The target is a transporter from Campylobacterota, possibly a single domain of it.

Target sequence: MSTLAATVESIQSNDGLNIVTFALGEQALSMVSLELDEALSVGSKCLLGVNASSVAIGKNLSGMLSYSNQLSARITAIESGELLARIVLDISGNRLESLITLASCKRLGLKRGDEVTALIKGTELSVSRVLA

Starting minibinder sequence: HRMTKDDIAQLRFMADVREDFEGALEFVQVQQRRLRRLSGGGSRYVEEFRRMYDEREREIYAELRELDAERRDFVAARQ

All structures and effects on binding described here are computed, and none has been tested by experiment.

## Variant 1: F13L/Y45W

F13L/Y45W leaves predicted affinity essentially unchanged, so the starting design remains the baseline. In the binder's first helix, F13 covers target residues E79, S80, G81, L84 and A85, whereas the smaller leucine reaches only L84 and R86. In the second helix, tryptophan at 45 keeps the tyrosine's contacts with target L17 and L34 but exchanges D15 for G16.

Binder S43 and R44 lose their polar bonds to target D15, and binder L38 leaves target L34. Meanwhile, binder D16 gains a salt bridge to target R86 and binder D20 meets target N51. These gains and losses may roughly cancel.

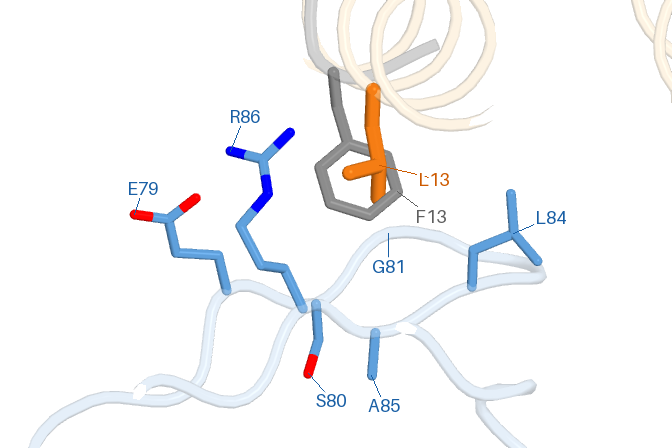
F13L is shown with target E79, S80, G81, L84, A85 and R86, with the old side chain in gray, the new one in orange and target residues in blue. The close-ups each come from a single predicted structure, whose polar contacts are dashed; a bond that most other predictions lack is treated as absent in the text.

## Variant 2: R56I

R56I is predicted to weaken binding greatly and is discarded. From the binder's second helix, R56 donates hydrogen bonds to target S53 and S54 and forms a salt bridge with target E124. Isoleucine is shorter, uncharged and unable to donate side-chain hydrogen bonds, and it only grazes E124. This polar patch appears to suit a long, positively charged residue.

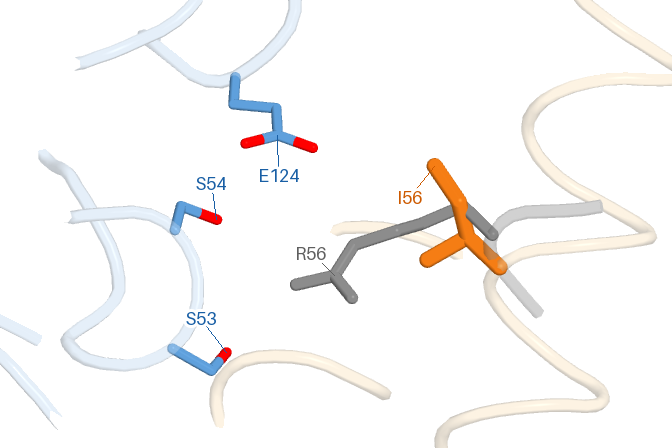
R56I is shown with target S53, S54 and E124.

## Variant 3: A24L

A24L is computed to be unfavorable, and the baseline stands. Both alanine and leucine at this first-helix position lie against target N51, so the added bulk finds no new partner. Binder F27 gains contact with target T123, but binder R56 loses its hydrogen bonds to target S53 and S54, and binder F13 loses target S80. The larger side chain may shift the binder enough to disturb these interactions.

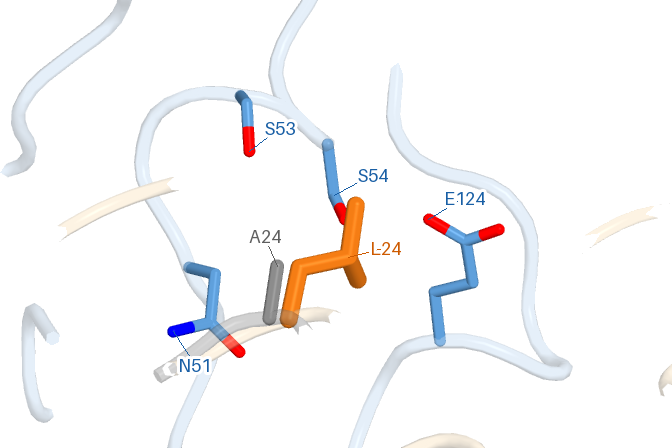
A24L is shown with target N51, S53, S54 and E124.

## Variant 4: R37M/F74Y

Predicted affinity decreases with R37M/F74Y, and neither mutation is kept. Methionine at 37, in the first helix, gives up the arginine's salt bridge to target E35 and makes no lasting contact in its place. In the second helix, tyrosine at 74 rests against target E82, which phenylalanine only brushes. The lost charge pair is a plausible cause, although the two mutations are not tested separately.

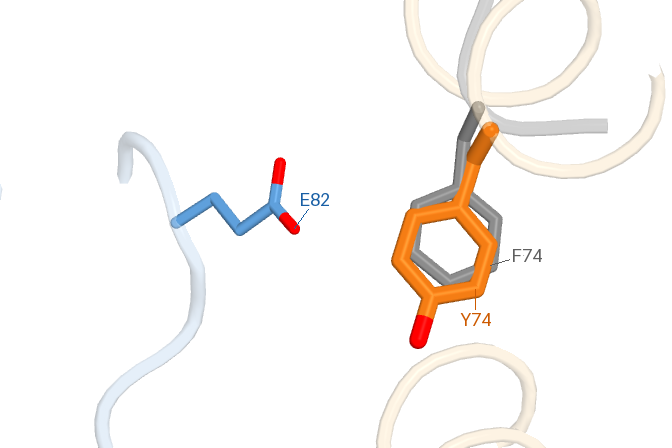
F74Y is shown with target E82.

## Variant 5: F21R/G23Y

F21R/G23Y is far inferior by the score and is dropped. In the first helix, F21 sits against target S53 and L99, while arginine makes only glancing contact with these residues and L84. Tyrosine at 23 adds little, skimming target M1 and N51. Binder R44 also trades its salt bridge with target D15 for a backbone hydrogen bond. Placing a charge beside the target's leucines, where an aromatic ring fitted, is probably costly, but G23Y may share responsibility.

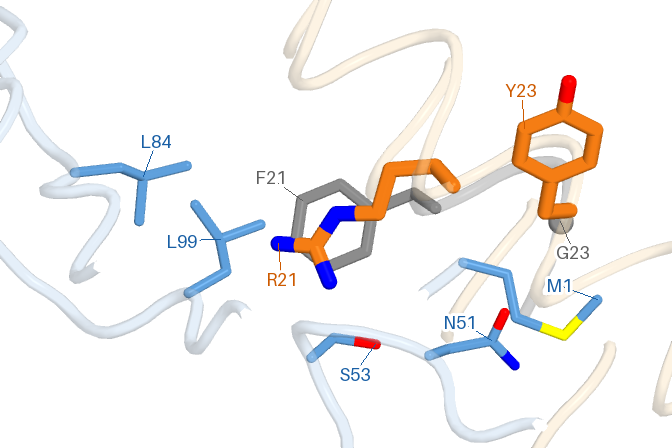
F21R and G23Y are shown with target M1, N51, S53, L84 and L99.

## Variant 6: R56A/E70A

R56A/E70A is expected to hurt binding, so the baseline is retained. Both mutations shorten side chains on the second helix. Position 56 loses its bonds to target S53, S54 and E124, and position 70 loses its contact with target L83. Neither alanine engages the target consistently, and this pair alone cannot show how the cost divides between them.

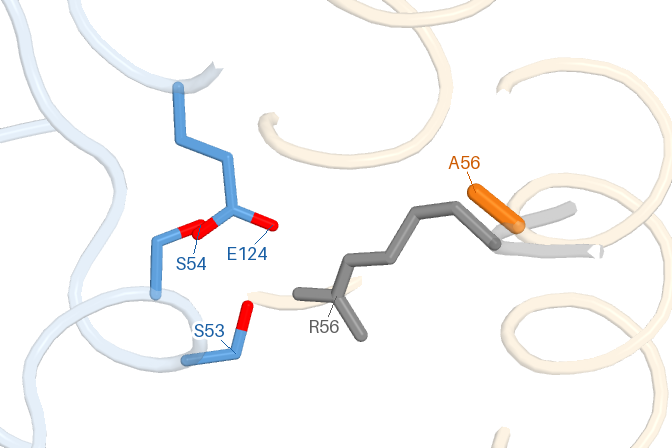
R56A is shown with target S53, S54 and E124.

## Variant 7: F13N/R37H

With F13N/R37H, predicted affinity falls sharply, and the variant is rejected. The complex cannot be modeled reliably, so the new contacts are unknown. Asparagine replaces the binder's broad aromatic contact around target L84 and A85 with a small polar group. Histidine is shorter than arginine and mostly neutral, making it a poor substitute in the salt bridge to target E35. Weakening two separate sites on the first helix could explain the result.

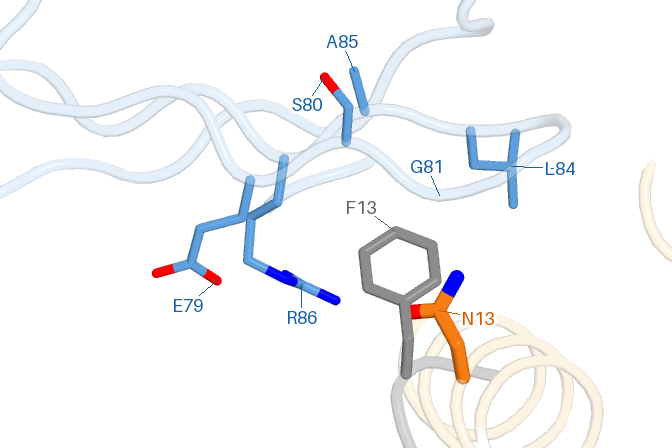
F13N is shown with target E79, S80, G81, L84, A85 and R86.

## Variant 8: D20L

D20L is predicted to weaken binding and is not adopted. The first-helix aspartate lies at the edge of contact with target M1, N51 and A52. Leucine settles against target A52 and L99, and binder D16 gains a salt bridge to target R86. These apparent gains do not explain the outcome. One possibility is that the nearby polar groups of the target are better served by a side chain that can accept hydrogen bonds.

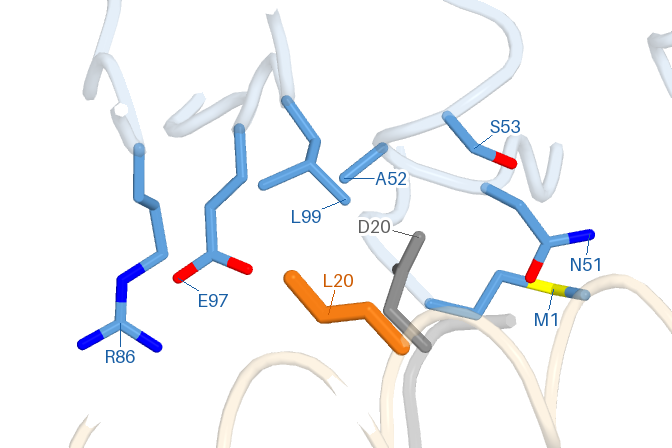
D20L is shown with target M1, N51, A52, S53, R86, E97 and L99.

## Variant 9: S43H

S43H is about equal to the baseline by the score and is not carried forward. S43, in the loop between the binder's helices, forms a hydrogen bond with the backbone of target D15. Histidine loses this bond, while neighboring binder R44 makes additional contact with D15. The serine's bond therefore seems either minor or easily compensated.

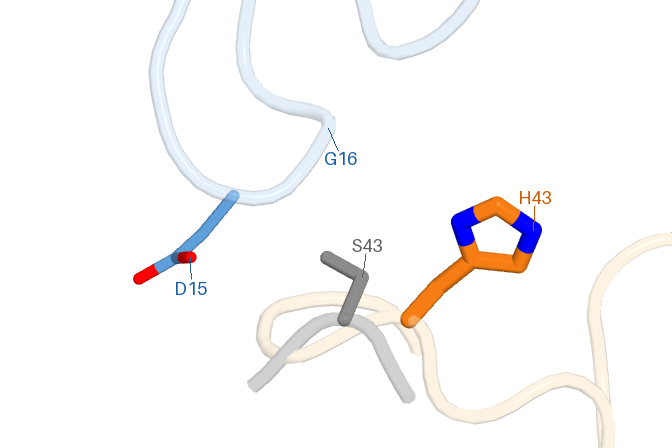
S43H is shown with target D15 and G16.

## Variant 10: A24V

A24V lowers predicted affinity, and alanine stays in the baseline. Valine keeps the contact with target N51, but binder R56 loses its hydrogen bond to target S53, as it does with A24L. Two larger hydrophobic residues thus give a similar result, suggesting that position 24 has little spare room. Valine's branching close to the backbone also suits a helix less well than alanine does.

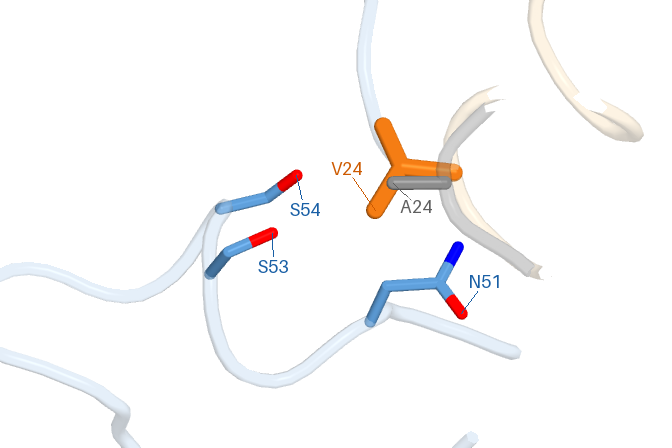
A24V is shown with target N51, S53 and S54.

## Variant 11: Y45G

Y45G is computed to be strongly unfavorable and is discarded. Glycine removes the ring that lies across target D15, L17 and L34, and its flexibility may also loosen the start of the second helix. Binder L38 loses target L34, and binder S43 and R44 lose their bonds to target D15, with only a new contact between binder R34 and target L34 in return.

The same three neighboring interactions disappear in variant 1, where tryptophan occupies position 45 and predicted affinity holds. This comparison points to the large aromatic side chain itself as the important feature.

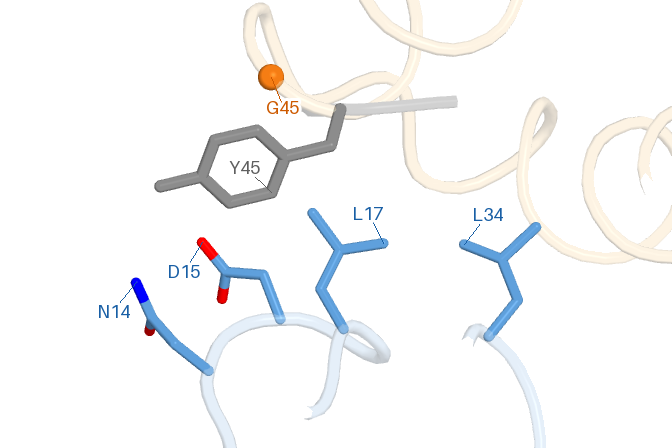
Y45G is shown with target N14, D15, L17 and L34.

## Variant 12: R56A

R56A alone is expected to hurt binding and is not kept. Alanine cannot reach target S53, S54 or E124, and this loss could account for the result of variant 6 without any cost from E70A. The penalty is smaller than for R56I, although both remove the same polar bonds. Isoleucine may add a further cost by placing branched, nonpolar bulk next to the target's carboxylate.

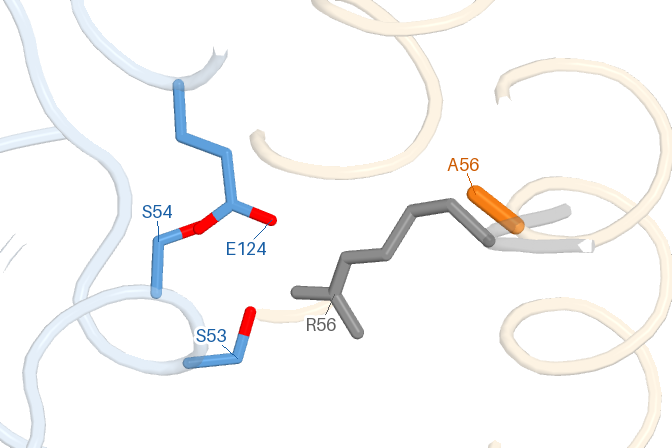
R56A is shown with target S53, S54 and E124.

## Variant 13: F13L

On its own, F13L is inferior by the score, leaving the baseline unchanged. Leucine gives up the ring's contacts with target E79, S80, G81, L84 and A85 and meets only R86. As in variant 1, binder D16 pairs with target R86 and binder D20 contacts target N51, but here binder R56 also loses its bond to target S53. The broad phenylalanine ring appears to cover this surface better. Since F13L/Y45W is neutral, Y45W may offset the loss, though it is not tested alone.

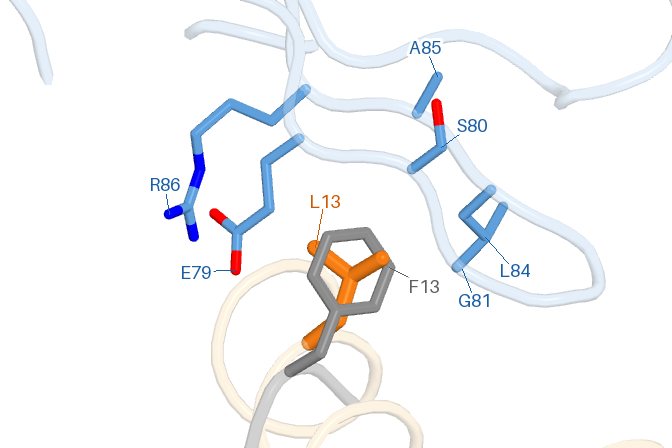
F13L is shown with target E79, S80, G81, L84, A85 and R86.

## Variant 14: Q10E/L35V

Q10E/L35V is predicted to strengthen binding and becomes the new baseline. Both positions are in the first helix. Q10 only skirts the target loop around G81 and E82, whereas glutamate lies against both residues and accepts a hydrogen bond from the E82 backbone. This places two negative side chains close together, a repulsion that is apparently tolerated.

Position 35 remains marginal to target L34, while adjacent binder R34 gains a hydrogen bond to target S33. Either new bond could contribute, and the gain cannot be assigned to one mutation.

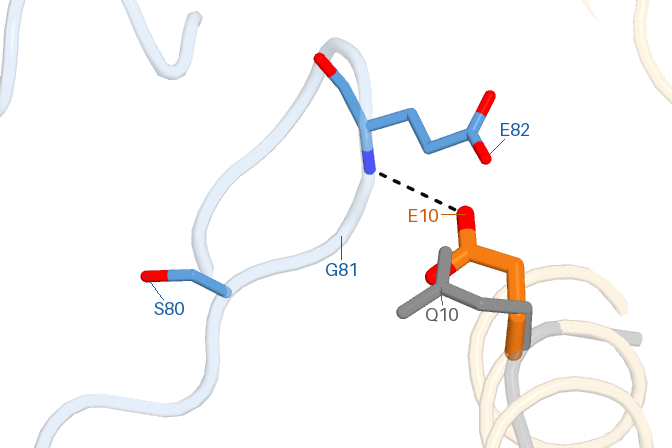
Q10E is shown with target S80, G81 and E82.

## Variant 15: V17A

Predicted affinity increases when V17A is added to the Q10E/L35V baseline, and the mutation is carried forward. In this background, the first-helix valine contacts target L84 and L99, while alanine retains only L99. Binder D20 now meets target N51 and forms a hydrogen bond with target S53, which binder R56 releases. Binder F13 gains target R86 and loses S80 in this model, and an unfavorable approach between binder D16 and target E79 disappears.

The smaller residue may let the helix seat more favorably. The new role of D20 also fits the earlier preference for aspartate over leucine there.

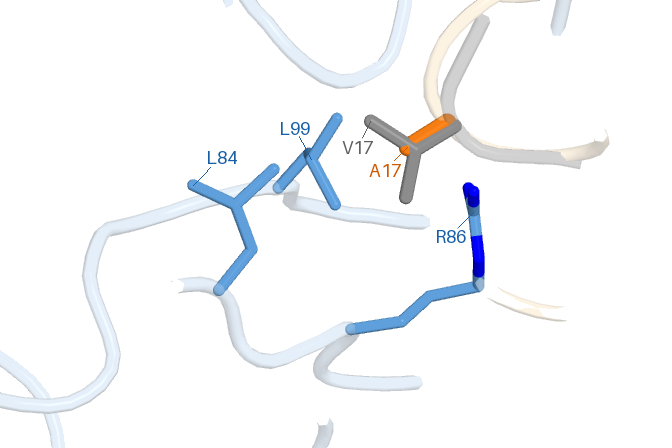
V17A is shown with target L84, R86 and L99.

## Variant 16: E70F

E70F is superior by the score to the Q10E/V17A/L35V baseline and is retained. In the second helix, E70 touches target L83 but holds its negative charge near target E82. Phenylalanine removes that repulsion and lies against both residues. Charge relief and a better hydrophobic match to L83 probably both contribute.

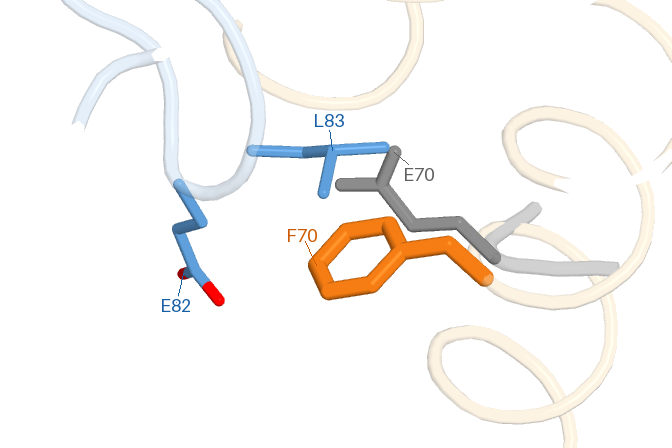
E70F is shown with target E82 and L83.

## Final design and target preferences

The best design overall carries Q10E/V17A/L35V/E70F. It is predicted to bind far better than the starting design, and its interface is modeled with confidence.

Final sequence: HRMTKDDIAELRFMADAREDFEGALEFVQVQQRRVRRLSGGGSRYVEEFRRMYDEREREIYAELRELDAFRRDFVAARQ

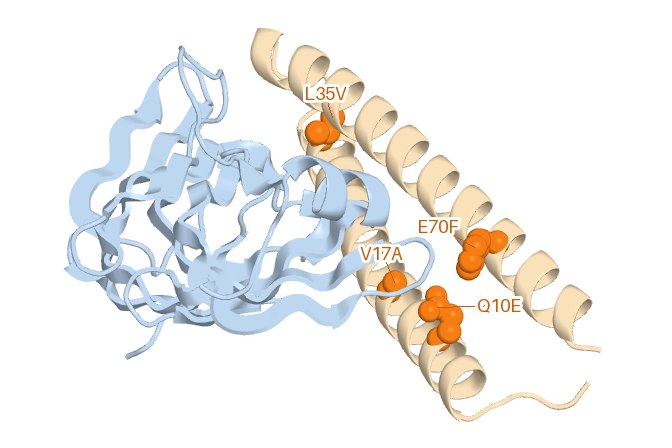
The whole final complex is shown with the target in pale blue, the binder in pale orange and the side chains that differ from the start as orange spheres.

The predictions favor aromatic binder residues over the target's nonpolar patches: F13 at L84 and A85, Y45 at L17, and F70 at L83. Binder F21, against target L84 and L99, fits this pattern, although it is changed only in a pair. Binder F27, F49, M52 and Y53 cover the target stretch from T123 to S126, but their importance is untested.

Among the binder's polar residues, the clearest preference is for R56, which bonds to target S54 and E124. Aspartate is preferred to leucine at 20, where it ultimately bonds to target A52 and S53. Evidence from paired mutations also supports R37 opposite target E35, and E10 at the backbone of target E82 together with V35. Binder S43 appears more tolerant of change.

Alanine is favored at binder positions 17 and 24, where larger hydrophobic residues seem to disturb neighboring contacts. The predictions argue against adding bulk there, shrinking the rings at 13 or 45, removing the charge at 56, or keeping an acidic residue at 70 beside target E82.